# Designing a nanobody against a phosphopantetheine-binding protein

The target is a phosphopantetheine-binding protein from *Armatimonas* sp.

Target sequence: MIERTIQEIIVERLELPVSPEEIGVDAPLFWDASQGGLGLDSLSSLELLAGLSERFGLPMEDVETQDFRSIQTLADYLRRHGIED

Starting nanobody, numbered sequentially along the chain: QVQLQESGGGLVQAGSSLRLACAATGSTSAISSMGWYRQAPGKQRGMVAIIDNDGDTRYADSVKGRFTISRDNAKNTVYLQMNSLKPEDTATYYCHAFILRVTDEDPEFAQYWGQGTQVTVSS

A model of the two together, with the target as the first chain:
Amino acid sequence: MIERTIQEIIVERLELPVSPEEIGVDAPLFWDASQGGLGLDSLSSLELLAGLSERFGLPMEDVETQDFRSIQTLADYLRRHGIED
Amino acid sequence: QVQLQESGGGLVQAGSSLRLACAATGSTSAISSMGWYRQAPGKQRGMVAIIDNDGDTRYADSVKGRFTISRDNAKNTVYLQMNSLKPEDTATYYCHAFILRVTDEDPEFAQYWGQGTQVTVSS
């Protein structure tokens, strides 16, 4: 599942103290943790994009705001670009 | 809108140093971070080094200890000091600017790319 792979990359790259399955696929990437979000900032966003690009072999140069809201929207972006489960 | 202009590329021998510069113009106050990416023939464009407005940095493992990113906020310019260059560092190097604006509703972000500068490292 693409979503699980994204969860794994997030835990690894952002060094979160949780297991991948504990990250909700609908959790807002940029919202603060007190609001149920992952609290990404500019560097962590670019680290995540780099990790996804390396793992899926996709440059991700055209990712837009609507693609970067949650794990689910990132997975939808990857599927539109030909990535399969 | 942000425009990026790279300079400083060239042909050098392995073990040499180069310094790349990227000047940003336009809506530069909105920039959240800048960085360098590179693409070798037949490869994807990949992150080399990024730096945010607070001076925090990230590097690709392949360049840690050899490359240093820095910025001059007064000139809206980011630099990549490349030491101990290897043939595998040969690539087109692209400047990158990232705008991230987090709001109550939705995040807004944009990516801007330079035209690229060639770095060639011969053995």

All structures and binding outcomes here are computed predictions, not measurements.

## 1. I50L, D52E, D56L and L100P

The binder's CDR2 residues Ile50, Asp52 and, faintly, Asp56 meet the target's Leu43, with Ile50 also on Leu46. In CDR3, Leu100 rests on the target's Phe30, Asp41 and Ser42. Do these changes improve predicted binding?

No, they make it much worse, and no reliable pose emerges. Proline may distort CDR3, but its effect cannot be separated from the others. The starting design remains the incumbent, the best so far.

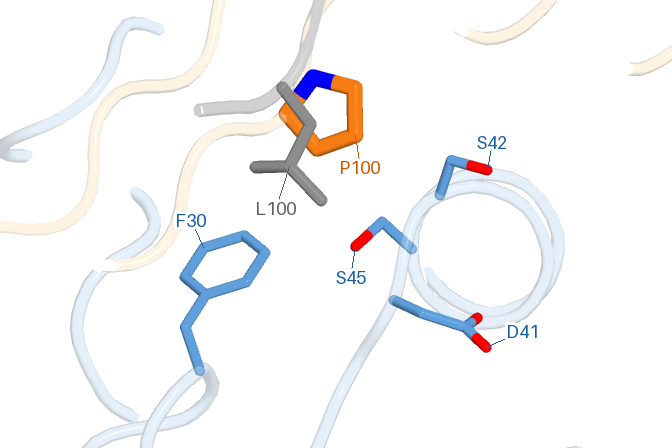
L100P near the target's Phe30, Asp41 and Ser42, with the old side chain gray, the new one orange and target residues blue. The close-ups each come from a single predicted structure, whose polar contacts are dashed; some don't hold up in repeat predictions, and the text doesn't count them.

## 2. L100T, E105I and E108N

Besides Leu100, this variant replaces Glu105 and Glu108, which graze the target's Trp31 and Thr65 respectively. Is it predicted to bind better?

No, far worse. Thr100 keeps the target's Ser42 but loses Phe30 and Asp41, and Ile105 finds no steady partner. Threonine is probably too short and polar to replace leucine.

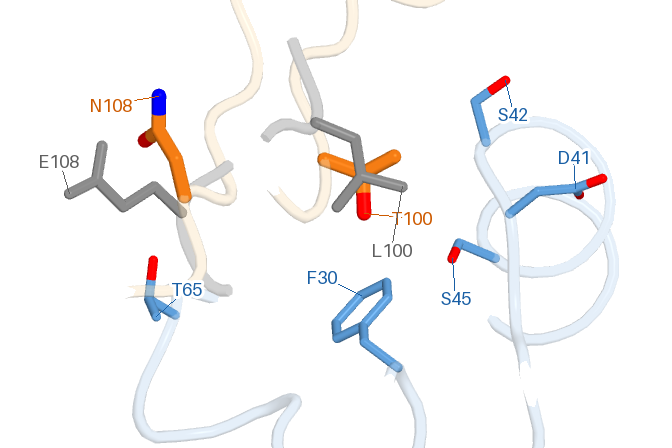
L100T and E108N with the target's Phe30, Asp41, Ser42 and Thr65.

## 3. D56Q, F98R, D106G and F109Y

Consider changing Asp56 and three CDR3 residues. Phe98 lies against the target's Ser42, Ser45 and Leu46, Asp106 forms a salt bridge with its Arg69, and Phe109 covers its Val63, Glu64, Thr65 and Phe68. Does predicted binding rise, fall or hold?

It falls sharply, leaving no dependable pose. Burying a charged arginine against the target's Leu46 is one plausible cause.

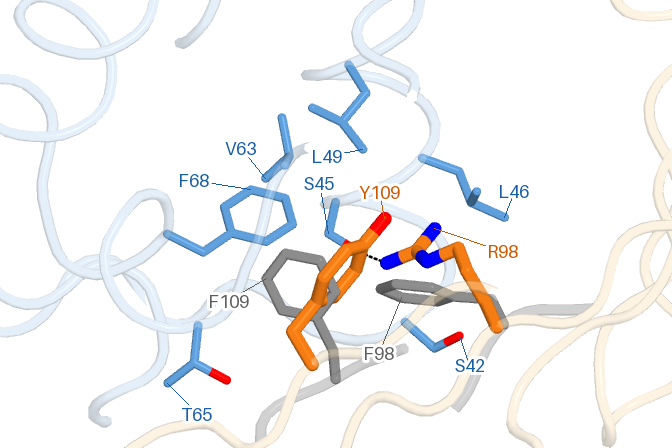
F109Y and F98R with the target's Ser42, Leu46, Val63 and Phe68.

## 4. S33L, I51F and D56W

Ser33 in CDR1 brushes the target's Ser42, Leu43 and Leu46, while Ile51 and Asp56 only skim its Leu43. Do larger side chains improve predicted binding?

No, they make it much worse. Leu33 and Trp56 gain packing, but the binder's Ile50 and Asp52 come off the target's Leu43. The added bulk may displace existing contacts.

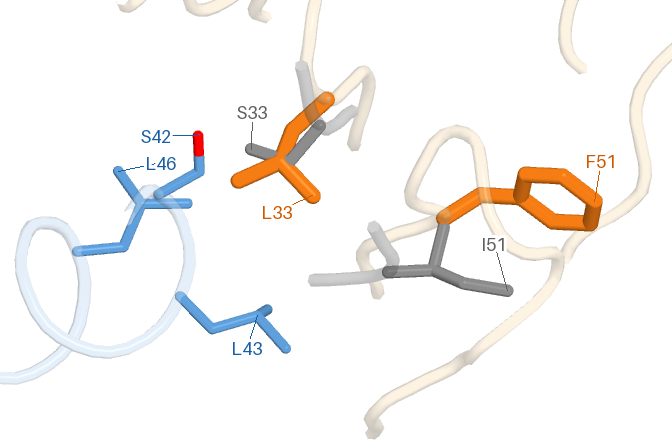
S33L and I51F beside the target's Ser42, Leu43 and Leu46.

## 5. I50V, D56N and F109Y

Ile50 and Asp56 face the target's Leu43, and Phe109 both packs against its Thr65 and makes a backbone hydrogen bond to it. Is this variant predicted to bind better?

No, worse. Val50 keeps the same partners. Tyr109 keeps its packing and hydrogen-bonds to the backbone of the target's Val63 and Glu64, but the bond to Thr65 goes. That exchange may be unfavorable.

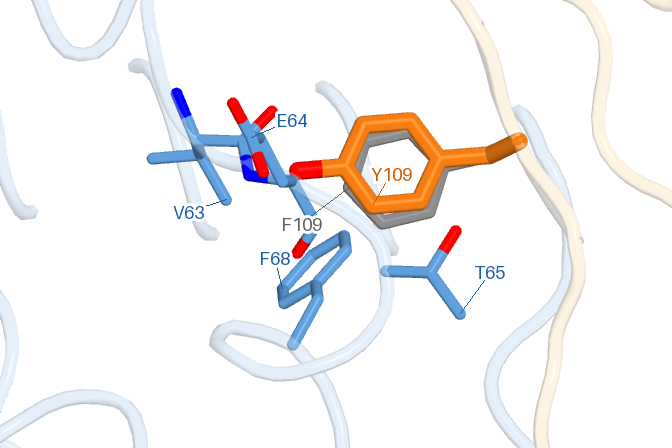
F109Y against the target's Val63, Glu64, Thr65 and Phe68.

## 6. S32K, I50Y and D104N

Consider replacing Ile50, on the target's Leu43 and Leu46, along with Ser32 and Asp104, which lightly touch its Ser42 and Trp31 respectively. Does this raise, lower or preserve predicted binding?

It lowers it greatly. Lys32 packs on the target's Ser42 and Tyr50 still meets both leucines, but the binder's His96 leaves Leu46. Tyrosine may crowd this patch.

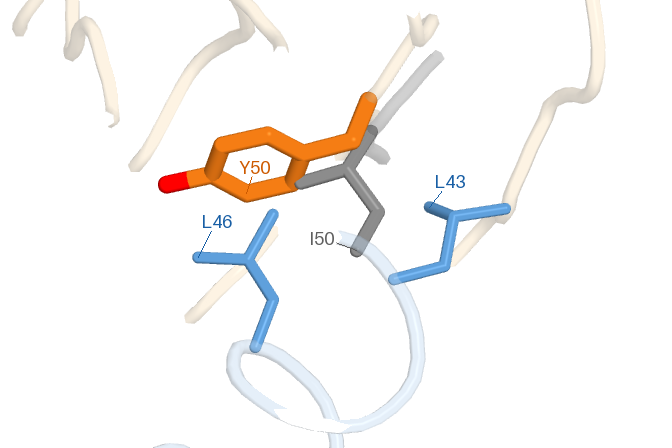
I50Y beside the target's Leu43 and Leu46.

## 7. L100V and E108D

Leu100 spans the target's Phe30, Asp41 and Ser42, and Glu108 grazes its Thr65. Does shortening both improve predicted binding?

No, it makes it worse. Asp108 grazes the target as before, while Val100 no longer reaches its Asp41. Leucine's extra length seems to matter.

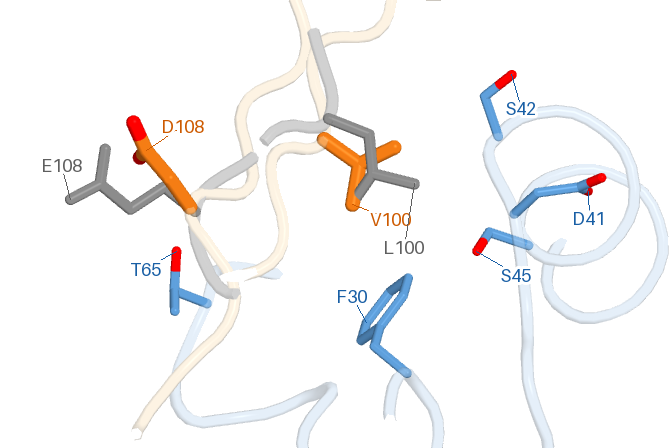
L100V and E108D with the target's Phe30, Asp41, Ser42 and Thr65.

## 8. S33H, F98V, L100I and E105M

Ser33, Phe98 and Leu100 surround the target's Ser42, and Glu105 skims its Trp31. Is the binder expected to bind better with all four changed?

No, far worse. His33 and Met105 gain packing, but Val98 hardly reaches the target's Leu46 and Ile100 misses its Asp41. The binder's framework Gln44 also loses its hydrogen bonds to the target's Ser53 and Leu58. Peripheral gains apparently cannot offset these losses.

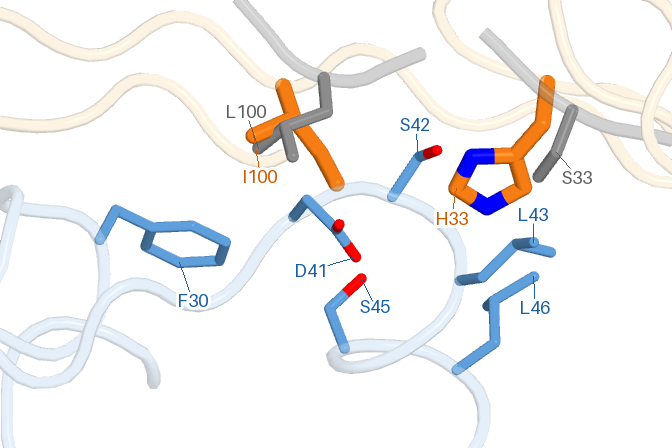
L100I and S33H with the target's Phe30, Asp41, Ser42 and Leu46.

## 9. S33A and R58G

Consider trimming Ser33, near the target's Ser42 and Leu46, and Arg58, which packs on its Leu43 and forms a salt bridge with its Glu47. Does predicted binding rise, fall or hold?

It rises, and this variant becomes the incumbent. The salt bridge is gone, but the binder's Ser32 now hydrogen-bonds to the target's Ser42, and Ile50 reaches its Glu47. Smaller side chains may let the surfaces settle together, though neither change is tested alone.

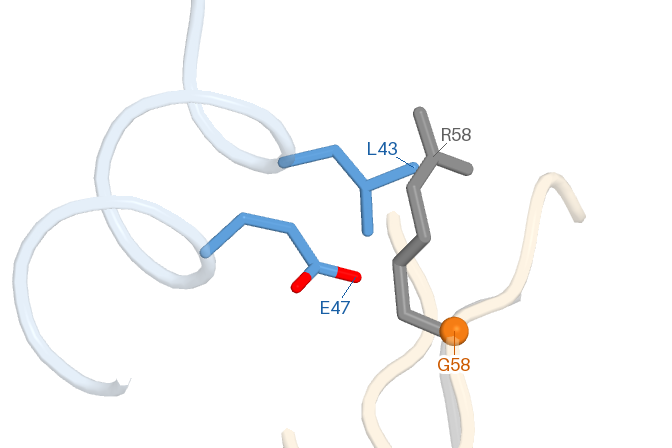
R58G beside the target's Leu43 and Glu47.

## 10. D56Y, G58Y and D106Y

Asp56 and Gly58 make only glancing contact around the target's Leu43, while Asp106 pairs with its Arg69. Do three tyrosines improve predicted binding?

No, they make it much worse. Tyr58 hydrogen-bonds to the target's Arg13 and packs on its Glu47, which the binder's Ile50 no longer reaches. Tyr106 lies against the target's Arg69, and giving up that salt bridge may be part of the cost.

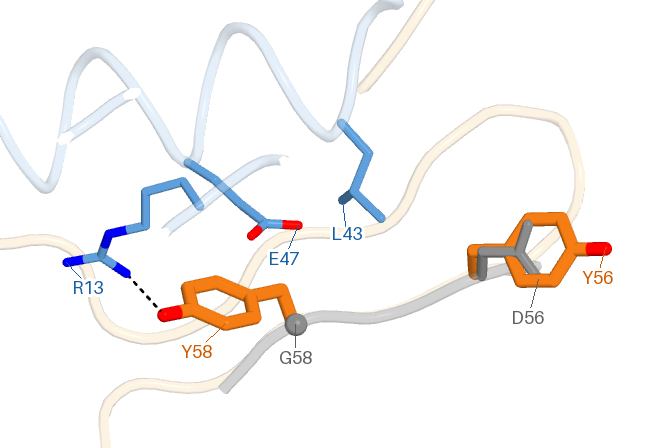
G58Y and D56Y with the target's Arg13, Leu43 and Glu47.

## 11. E105P, D106Y and F109Y

Glu105 brushes the target's Trp31, Asp106 pairs with its Arg69, and Phe109 makes the backbone bond to its Thr65. Is this variant predicted to bind better?

No, worse. Pro105 has no steady contact, Tyr106 forfeits the salt bridge, and Tyr109 again trades the target's Thr65 bond for bonds to Val63 and Glu64. Any of these could contribute.

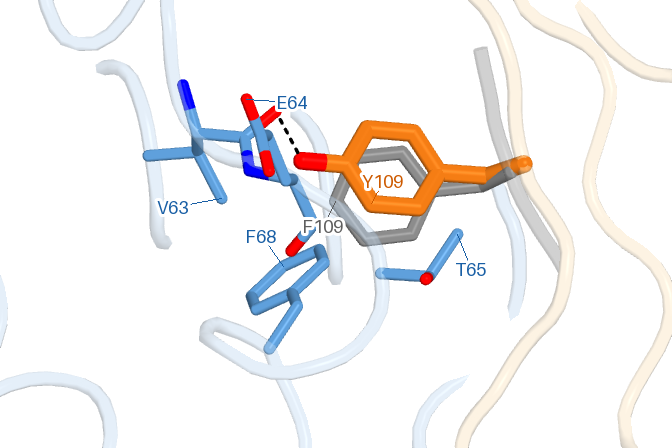
F109Y with the target's Val63, Glu64, Thr65 and Phe68.

## 12. L100Q, E108L and Q111L

Consider swapping polar and nonpolar residues in CDR3. Leu100 rests on the target's Phe30 and Asp41, Glu108 grazes its Thr65, and Gln111 hydrogen-bonds to its Met60 backbone. Does this raise, lower or preserve predicted binding?

It lowers it greatly. Gln100 hydrogen-bonds to the target's Leu40 and Ser45, and Leu111 packs on its Leu49. However, Leu111's side chain cannot hydrogen-bond, and the binder's Asp106 loses its salt bridge, suggesting that the loop shifts.

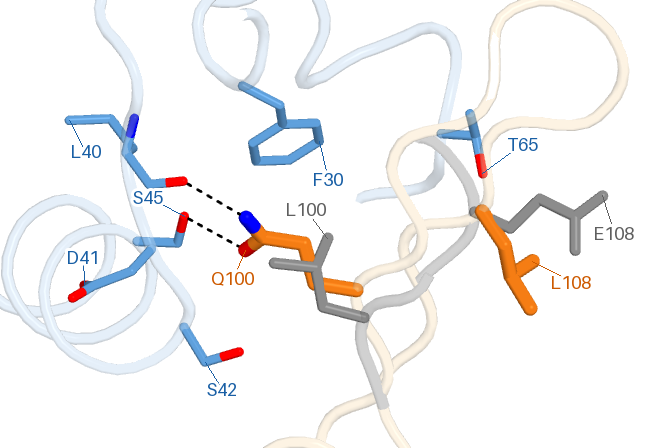
L100Q and E108L with the target's Phe30, Leu40, Ser45 and Thr65.

## 13. S32R and D56Q

Ser32 hydrogen-bonds to the target's Ser42, and Asp56 skims its Leu43. Do longer side chains improve predicted binding?

No, they make it worse. Arg32 bonds to the target's Ser42 through backbone, and Gln56 stays marginal. Such small contact differences do not clearly explain the decline.

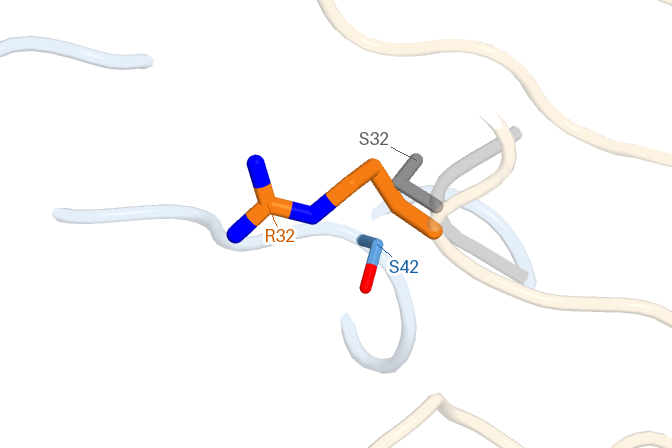
S32R beside the target's Ser42.

## 14. D52N, G58R and F109I

Asp52 and Gly58 lie loosely against the target's Leu43, and Phe109 covers its Val63, Glu64, Thr65 and Phe68. Is the binder predicted to bind better with these changes?

Yes, and this is the new incumbent. Asn52 packs on the target's Leu43, and the restored Arg58 regains its salt bridge with Glu47. Ile109 keeps the backbone bond to the target's Thr65, while the binder's Gln111 adds bonds to the backbone of Glu61 and Val63. Removing a negative charge may also suit this acidic target. Ala33 is now the only change left from variant 9.

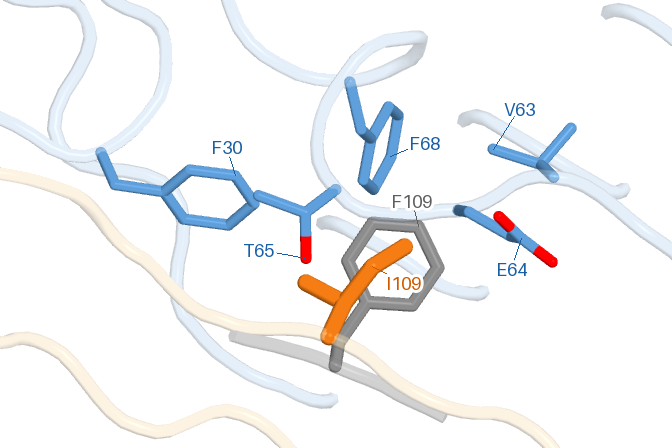
F109I with the target's Val63, Glu64, Thr65 and Phe68.

## 15. S32Q, L100I, D106E and I109L

Consider four conservative changes. Ser32 and Leu100 meet the target's Ser42, Asp106 pairs with its Arg69, and Ile109 packs on its Val63, Glu64 and Phe68. Does predicted binding rise, fall or hold?

It falls sharply. Gln32 gains a backbone bond and Glu106 keeps the salt bridge, but Ile100 loses the target's Asp41 and Leu109 loses its Val63. Leucine and isoleucine differ only in branching, so precise shape probably matters.

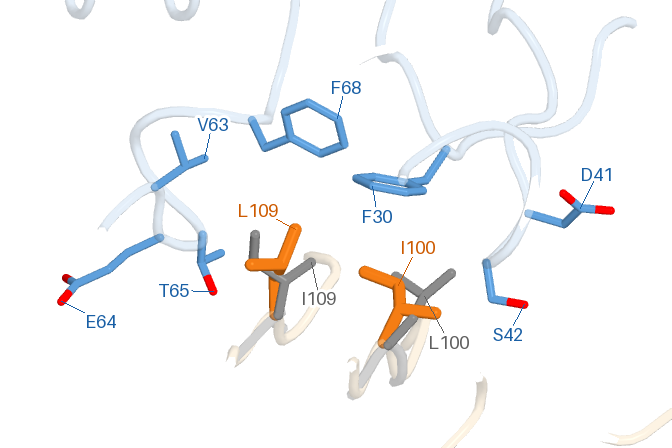
I109L and L100I with the target's Phe30, Asp41, Val63 and Phe68.

## 16. A33V, I51W and F98K

Ala33 and Ile51 lightly touch the target's Leu43, and Phe98 lies on its Ser42, Ser45 and Leu46. Do these changes improve predicted binding?

No, they make it much worse, with no trustworthy pose. As in variant 3, a positive charge replaces the binder's Phe98, although added bulk at the other positions could also be responsible.

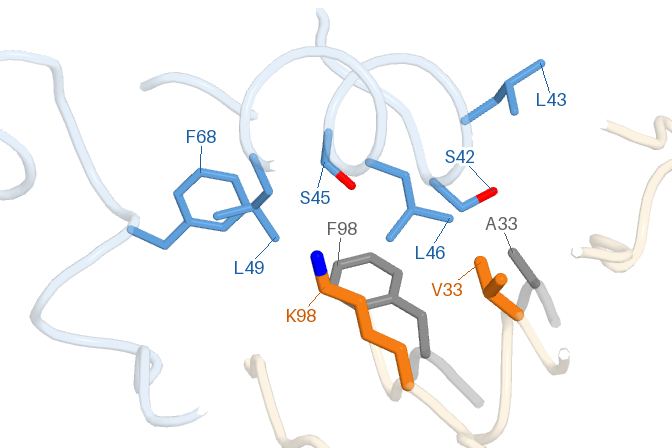
F98K and A33V with the target's Ser42, Leu43, Ser45 and Leu46.

## 17. A30S, T57A, P107F and E108D

Ala30 has no steady contact, Thr57 and Glu108 graze the target's Leu43 and Thr65 respectively, and Pro107 packs only on its Phe30. Is this variant predicted to bind better?

Yes, and it becomes the incumbent. Phe107 reaches the target's Phe30, Trp31, Thr65, Phe68 and Arg69. The binder's Val102 now packs on that Trp31, and Thr103 makes a backbone bond to it. The other changes add no contacts of their own, so a ring filling this aromatic patch is the likeliest explanation, though it is not isolated.

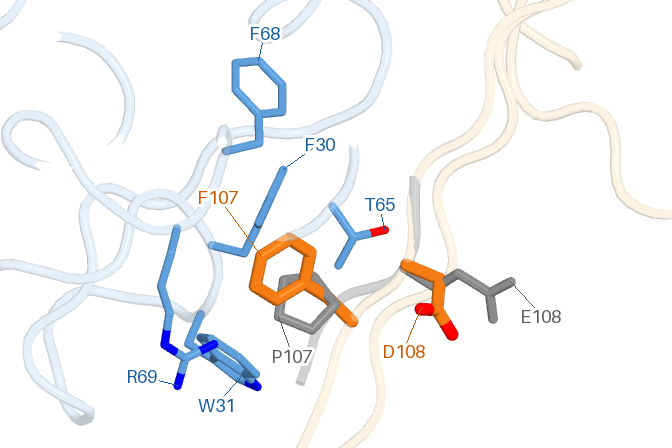
P107F and E108D with the target's Phe30, Trp31, Thr65, Phe68 and Arg69.

## 18. F98D, V102T and E105Y

Consider replacing Phe98, on the target's Ser42, Ser45 and Leu46, Val102, on its Phe30 and Trp31, and Glu105, which skims Trp31. Does this raise, lower or preserve predicted binding?

It lowers it. Asp98 keeps only the target's Leu46, Thr102 has no steady partner, and the binder's Thr103 and Phe107 lose hold of Trp31. Polar replacements seem ill suited to these largely nonpolar surfaces.

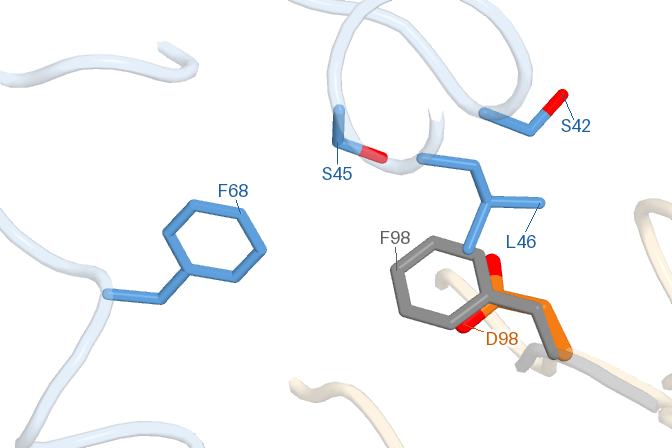
F98D beside the target's Ser42, Ser45 and Leu46.

## 19. I50L and F107I

Ile50 rests on the target's Leu43 and Leu46, and Phe107 fills its aromatic patch. Do these changes improve predicted binding?

No, they make it worse. Leu50 loses the target's Leu43, and Ile107 keeps only its Phe30 and Trp31. Both remain hydrophobic, so shape and reach are the probable shortfalls.

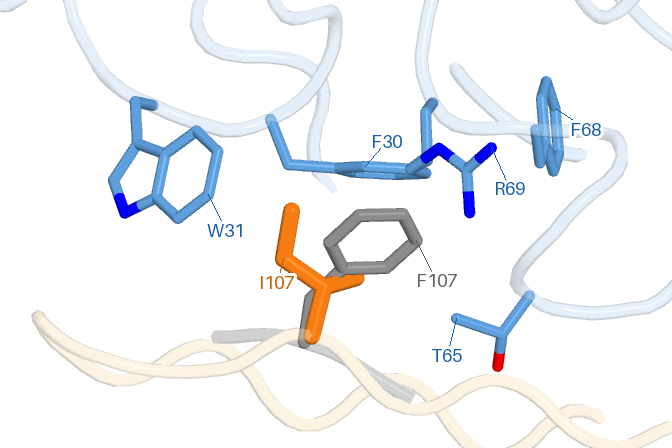
F107I with the target's Phe30, Trp31, Thr65, Phe68 and Arg69.

## The final design and what the target wants

Variant 17 is the best overall, carrying A30S, S33A, D52N, T57A, P107F, E108D and F109I. Its interface is modelled with confidence, and it is predicted to bind far better than the start.

Final sequence: QVQLQESGGGLVQAGSSLRLACAATGSTSSISAMGWYRQAPGKQRGMVAIINNDGDARYADSVKGRFTISRDNAKNTVYLQMNSLKPEDTATYYCHAFILRVTDEDFDIAQYWGQGTQVTVSS

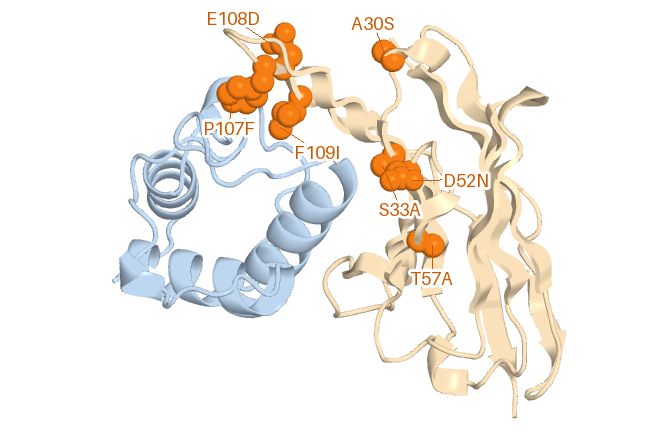
The final complex, with the target pale blue, the binder pale orange and side chains that differ from the start as orange spheres.

The predictions favor closely fitted hydrophobic side chains in CDR3: Phe98 on the target's Leu46, Leu100 reaching its Phe30 and Asp41, Val102 and Phe107 against its Phe30 and Trp31, and Ile109 on its Val63 and Phe68. In CDR2, they favor Ile50 and a neutral Asn52 on the target's Leu43, with a small Ala33 nearby in CDR1.

Polar contacts complete the interface. The binder's Gln44 and Gln111 hydrogen-bond to exposed target backbone, and its Arg45 and Arg58 pair with the target's Glu61 and Glu47 respectively, although one improved variant does without Arg58.

The predictions disfavor charge or a smaller side chain at binder position 98, every replacement tried for Leu100, tyrosine at 109, and extra bulk at 32, 33, 51 and 56. Because changes always come in groups, these preferences are inferences from recurring patterns.